Designing a minibinder against a pilus biosynthesis protein

The target is the toxin co-regulated pilus biosynthesis protein Q C-terminal domain-containing protein from Gammaproteobacteria.

Target sequence: MNRSVALGLTLIGVLCGANTAMAVQDSAQAAELESVRQELIDAKAAIEEARQIAEQIVLDAQKQANQINQSSVVNDSPVDLSPIEIQRGQVAVEIAAGTVEEIATAIMPNDWRIMVDVNNKEILQKRFQYVSTKSRDQALRDLLSPIGLKHQYFFDLKDEQGTKKPLLVISQR

Starting binder sequence: SDRDFDLGRELLSKIRPFLNEEDKQEYYRLIYSNYEEFKKLMEELSKKYGDEVEEAFLEYEILRNQ

The two are predicted to dock like this:
């Protein structure tokens, strides 16, 4: 039984059993119950404020991650770029320590999904220093070829809602 | 979502040894784009490659529907 139900039962008992016979103790007990009630209200408000702050921190972190990706990519992804324009488009990427997935995400336009289909978890978790101002396709080759990986593009995919969501797959050579 | 990607990655990791390249290409095309066609693909792959693929897909469906 939660604390709210137990507190409600206690308050009913106090109102029914003690109101007329214990005026002095009733006043002291009422002050203590009100103090406890106020402490619970304050605690609930503090918890709700902390939850809202945590939610805002998550939203700000997501916004900052999006902004970092945009600042790391000189060339934004216009809506109607052809496959060749995406592949040959130059992108500026500078990452001090990133996984293959993080670096590939920074190379690709924001609307691209990245799937890393590699069995070797050590490769997936390893972090690399990466700097490139080359085309996207060359940047991906430079990242992946030395570690025995390849990439392929799926330009015309959509998600379940019909929104354009192209996919990059990274896999073993 | 990240969970959907993780489930698809786990399913593929279990069935990858059985798939040829053409099967993998259809897998990639369908798993995040069209569940009904993906389900048909997985039924075909289960018939083609047998119980290990069928069991992996069943596990995927159970987890996906949670």

All structures and outcomes here are computed predictions, and no binding has been measured.

1. Problem: Binder Tyr35, in helix 3, grazes target Glu160. What comes of mutating tyrosine 35 to histidine? Solution: The mutation is computed to be neutral and is not kept. His35 forms a backbone hydrogen bond to Glu160, which probably needs no particular side chain.

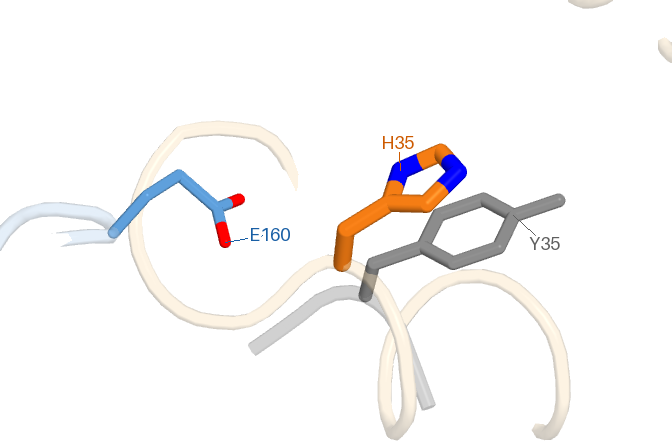
Tyrosine 35 to histidine near target Glu160, with the old side chain gray, the new one orange and target residues blue. These views use one predicted model apiece and draw its polar contacts as dashes; the text counts only contacts that most of the models share.

2. Problem: Binder Ser13 (helix 1) has no lasting target contact, and Glu21 (helix 2) brushes target Lys150. What about serine 13 to alanine with glutamate 21 to aspartate? Solution: The computed effect is negligible, and neither is retained. Both new residues lack steady contacts, suggesting peripheral positions.

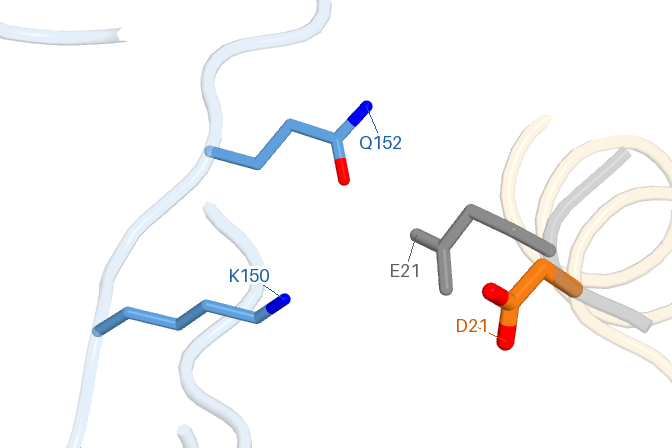
Glutamate 21 to aspartate, with target Lys150 and Gln152.

3. Problem: Binder Phe5 (helix 1) rests against target Arg113 and Ile114, while binder Tyr32, in a loop, meets target Met115 and makes a backbone hydrogen bond to Arg113. How do phenylalanine 5 to glutamate and tyrosine 32 to methionine fare? Solution: Together they are computed to be neutral and are dropped. Met32 keeps that bond and contacts target Arg113, Met115 and Leu167, perhaps offsetting lost ring packing and repulsion between Glu5 and target Glu101.

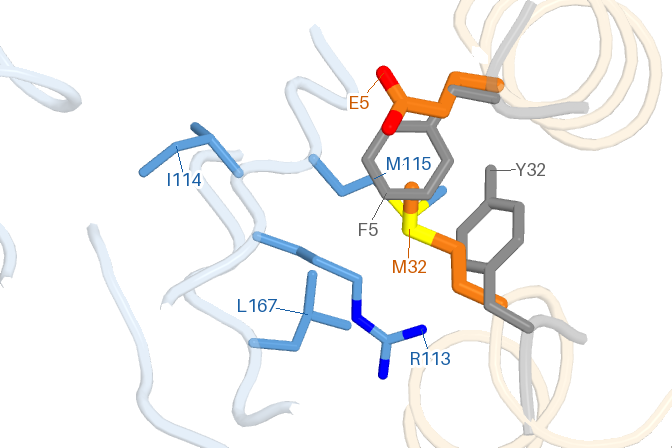
Phenylalanine 5 to glutamate and tyrosine 32 to methionine, with target Arg113, Ile114, Met115 and Leu167.

4. Problem: Binder Arg16 (helix 1) lies against target Asp117 and Asn119, forming a salt bridge and a hydrogen bond respectively. What does arginine 16 to glutamate do? Solution: It is computed to be unfavorable. The binder cannot be placed reliably, possibly because glutamate repels Asp117.

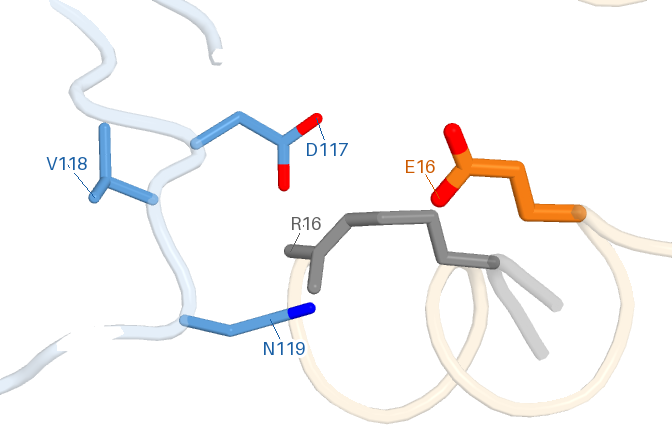
Arginine 16 to glutamate, with target Asp117, Val118 and Asn119.

5. Problem: Binder loop residue Asn34 has no steady target partner. What if asparagine 34 to serine accompanies arginine 16 to tyrosine, beside target Asp117? Solution: This candidate is computed to be unfavorable, and its placement is uncertain. A bulky, uncharged ring may fit poorly at position 16, though neither mutation is tested alone.

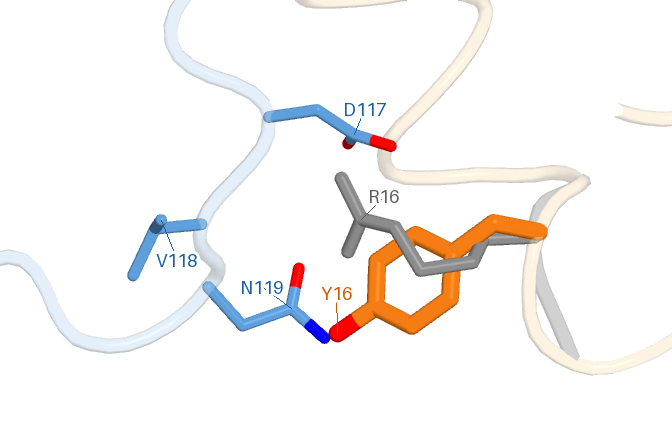
Arginine 16 to tyrosine, overlaid on the earlier design's pose, with target Asp117 and Asn119.

6. Problem: Binder Tyr28 (helix 2) nestles against target Met115, Phe154 and Val169 and hydrogen-bonds to Asp117. What follows from tyrosine 28 to methionine? Solution: The computed effect is strongly unfavorable. No dependable arrangement emerges, plausibly because methionine offers neither a flat ring nor a hydroxyl.

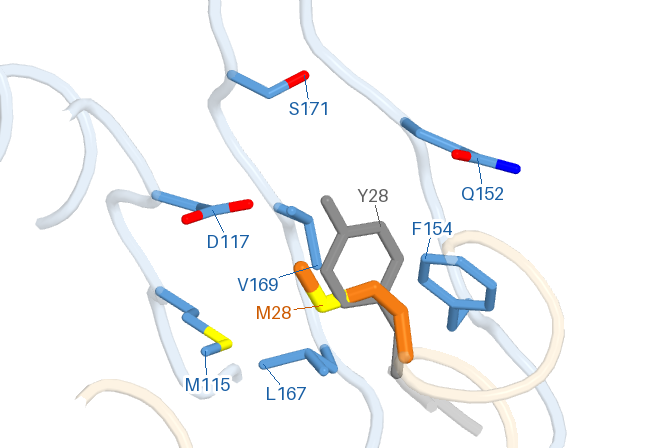
Tyrosine 28 to methionine, with target Met115, Asp117, Phe154 and Val169.

7. Problem: Binder Arg16 and Tyr28 both bond to target Asp117. How does arginine 16 to glutamate combine with tyrosine 28 to phenylalanine? Solution: The pair is computed to be strongly unfavorable, leaving the contacts unresolved. It fares worse than Glu16 alone, suggesting that the tyrosine hydroxyl matters.

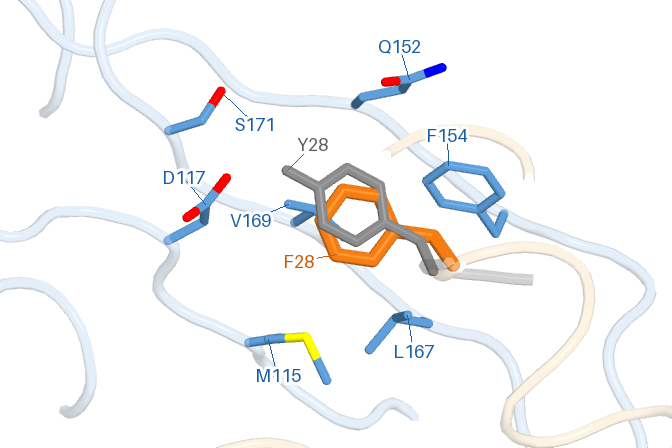
Tyrosine 28 to phenylalanine, with target Met115, Asp117 and Phe154.

8. Problem: Binder Arg64 (helix 4) skims target Glu160. What if arginine 64 to leucine joins tyrosine 28 to phenylalanine, beside target Asp117? Solution: This is computed to be unfavorable, with no trustworthy placement. The missing hydroxyl is again a possible cause, but Leu64 may contribute.

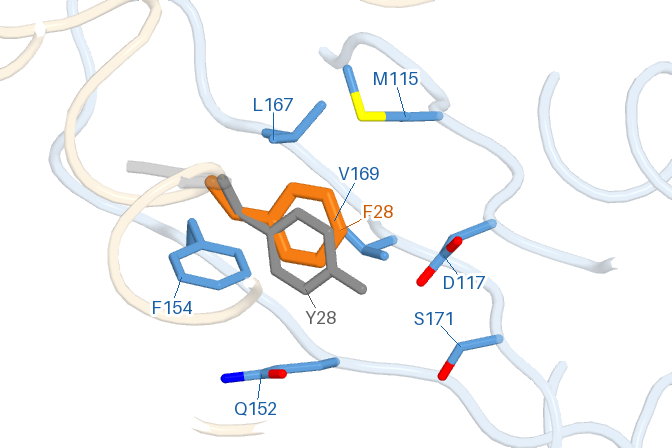
Tyrosine 28 to phenylalanine, with target Asp117, Phe154 and Val169.

9. Problem: The starting binder, whose Arg16 engages target Asp117 and Asn119, remains the best design so far. What does arginine 16 to serine do? Solution: It is computed to be strongly favorable and is carried forward. Ser16 hydrogen-bonds to Asp117, binder Leu12 gains packing against target Met115, and binder Tyr32 loses its backbone bond to target Arg113. A small, neutral hydrogen-bond donor may let helix 1 settle better than arginine, glutamate or tyrosine allows.

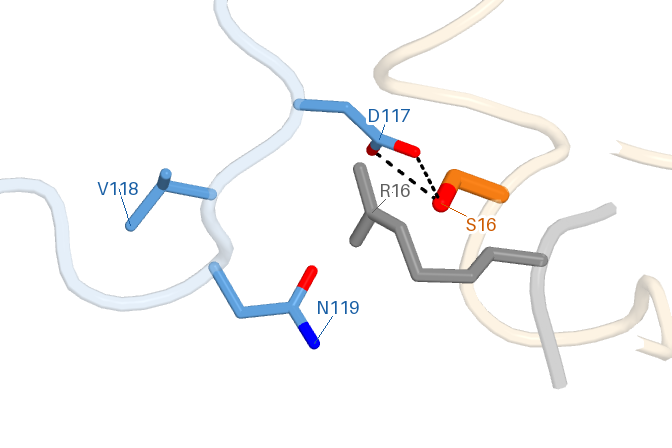
Arginine 16 to serine, with target Asp117, Val118 and Asn119.

10. Problem: Binder Leu12 (helix 1) now sits against target Met115 and Asp117. How does leucine 12 to tyrosine fare? Solution: Against the Ser16 design, it is computed to be strongly unfavorable. The complex is poorly defined, perhaps because the ring crowds this spot.

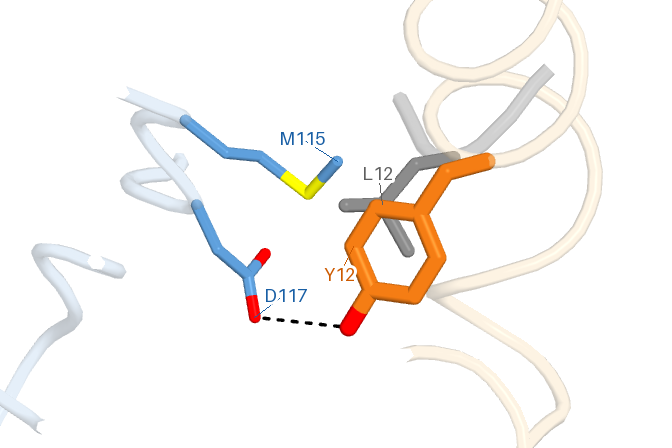
Leucine 12 to tyrosine, with target Met115 and Asp117.

11. Problem: Binder Leu12 and Tyr28 both touch target Met115 and Asp117. What about leucine 12 to methionine with tyrosine 28 to threonine? Solution: The computed outcome is strongly unfavorable, without a reliable binding geometry. Threonine is probably too short to replace tyrosine, although the two effects cannot be separated.

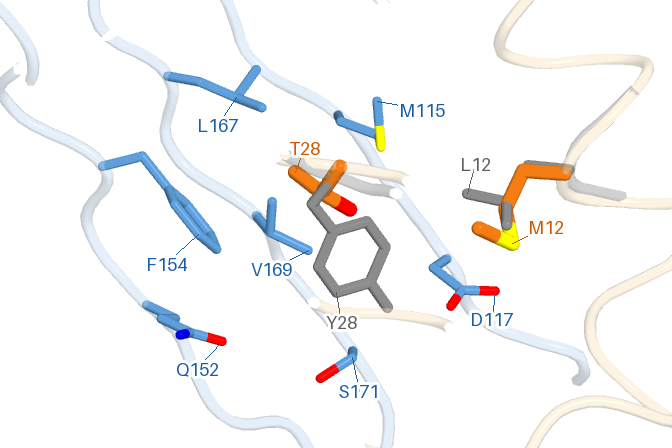
Leucine 12 to methionine and tyrosine 28 to threonine, overlaid on the earlier design's pose, with target Met115, Asp117 and Phe154.

12. Problem: Binder Arg9 (helix 1) forms a salt bridge with target Glu101. What comes of arginine 9 to lysine? Solution: The exchange is computed to be neutral, so arginine stays. Lys9 preserves the bridge, suggesting that either positive side chain serves.

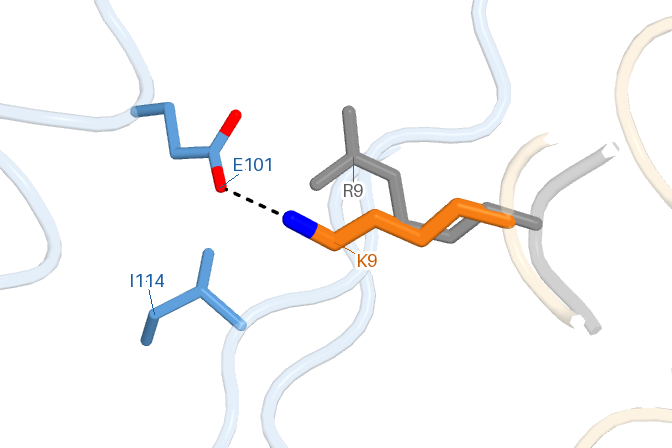
Arginine 9 to lysine, with target Glu101 and Ile114.

13. Problem: Binder Gln25 (helix 2) hydrogen-bonds to target Gln152, and binder Arg64 now forms a salt bridge with target Glu160. What do glutamine 25 to asparagine and arginine 64 to lysine do? Solution: Jointly they are computed to be unfavorable. Asn25 keeps its bond and binder Arg9 gains one to the backbone of target Ile114, but Lys64 hardly reaches Glu160. The lost bridge or the shorter Asn25 could be responsible.

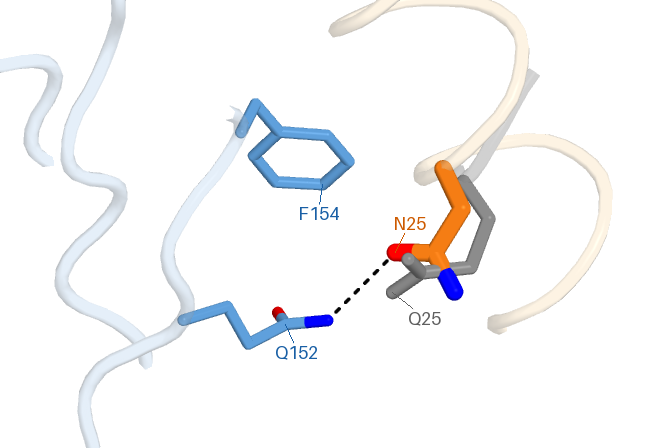
Glutamine 25 to asparagine, with target Gln152 and Phe154.

14. Problem: Binder loop residue Ser33 hydrogen-bonds to the backbone of target Lys158. What follows from serine 33 to arginine? Solution: The candidate is computed to be neutral and is set aside. Arg33 only brushes target Lys158, Asp159 and Glu160. Binder Asp2 gains a salt bridge to target Arg113, while binder Arg9 and Ile31 replace Tyr32 against target Met115, so gains and losses may cancel.

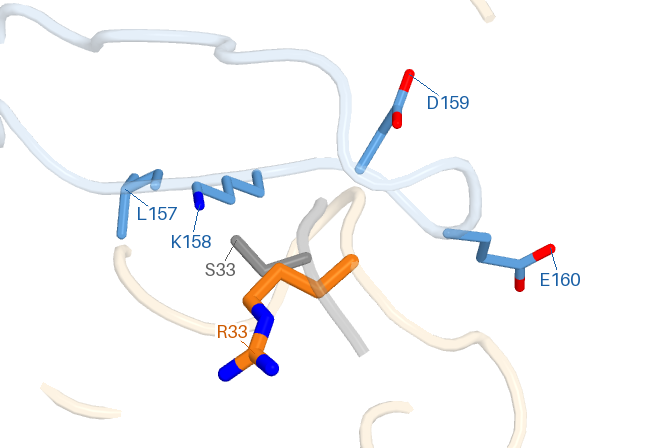
Serine 33 to arginine, with target Leu157 through Glu160.

15. Problem: In the best design so far, binder Tyr28 contacts target Met115, Phe154 and Val169 and bonds to Asp117. How does tyrosine 28 to methionine fare alongside Ser16? Solution: It is computed to be strongly unfavorable. Met28 keeps the hydrophobic partners and binder Arg9 gains contact with Met115, but position 28 loses Asp117. Hydrophobic packing alone seems insufficient.

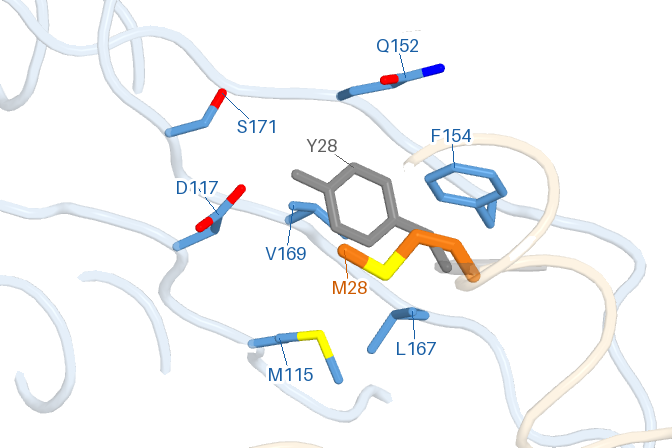
Tyrosine 28 to methionine, with target Met115, Asp117, Phe154 and Val169.

16. Problem: In the binder's loop, Tyr32 leans on target Met115 and Ser33 bonds to the backbone of target Lys158. What about tyrosine 32 to glutamate with serine 33 to glycine? Solution: The pair is computed to be strongly favorable and is kept. Binder Glu32 and Asp2 form salt bridges with target Arg113, Gly33 lightly touches target Lys158 through Glu160, and binder Arg29 gains packing against target Leu157. Charge pairing and a more pliable loop may both help, but neither mutation is isolated.

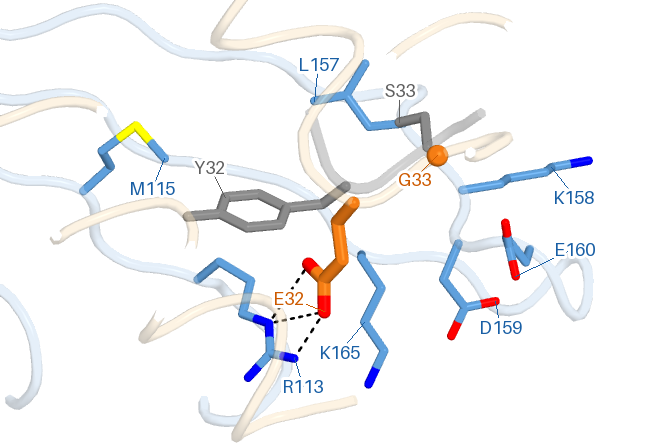
Tyrosine 32 to glutamate and serine 33 to glycine, with target Arg113, Met115, Leu157 and Lys158.

The best design overall carries arginine 16 to serine, tyrosine 32 to glutamate and serine 33 to glycine. Its interface is confidently modelled, and it is computed to be strongly favorable relative to the start.

Final binder sequence: SDRDFDLGRELLSKISPFLNEEDKQEYYRLIEGNYEEFKKLMEELSKKYGDEVEEAFLEYEILRNQ

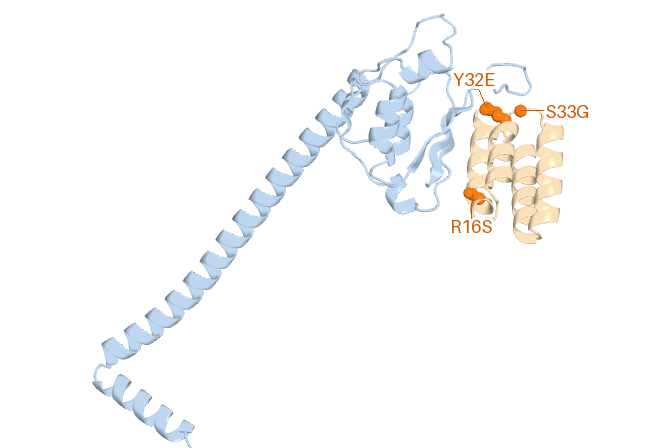
The final complex, with the target pale blue, the binder pale orange and the mutated side chains as orange spheres.

The predictions favor a binder that covers target Met115 and its neighbors with Phe5, Leu12 and especially Tyr28, whose ring meets target Phe154 and Val169 while its hydroxyl reaches Asp117. Beside that aspartate, they prefer a small, polar serine at binder position 16.

Around this core, they favor complementary partners: acidic binder residues 2 and 32 for target Arg113, a basic residue 9 for target Glu101, and binder Gln25 for target Gln152. Binder Arg29 lends its long side chain to target Phe154 and Leu157, and the support for binder Glu32 comes only together with Gly33. The changes to avoid in the binder are replacing Tyr28, putting tyrosine at position 12, and putting glutamate or tyrosine at position 16.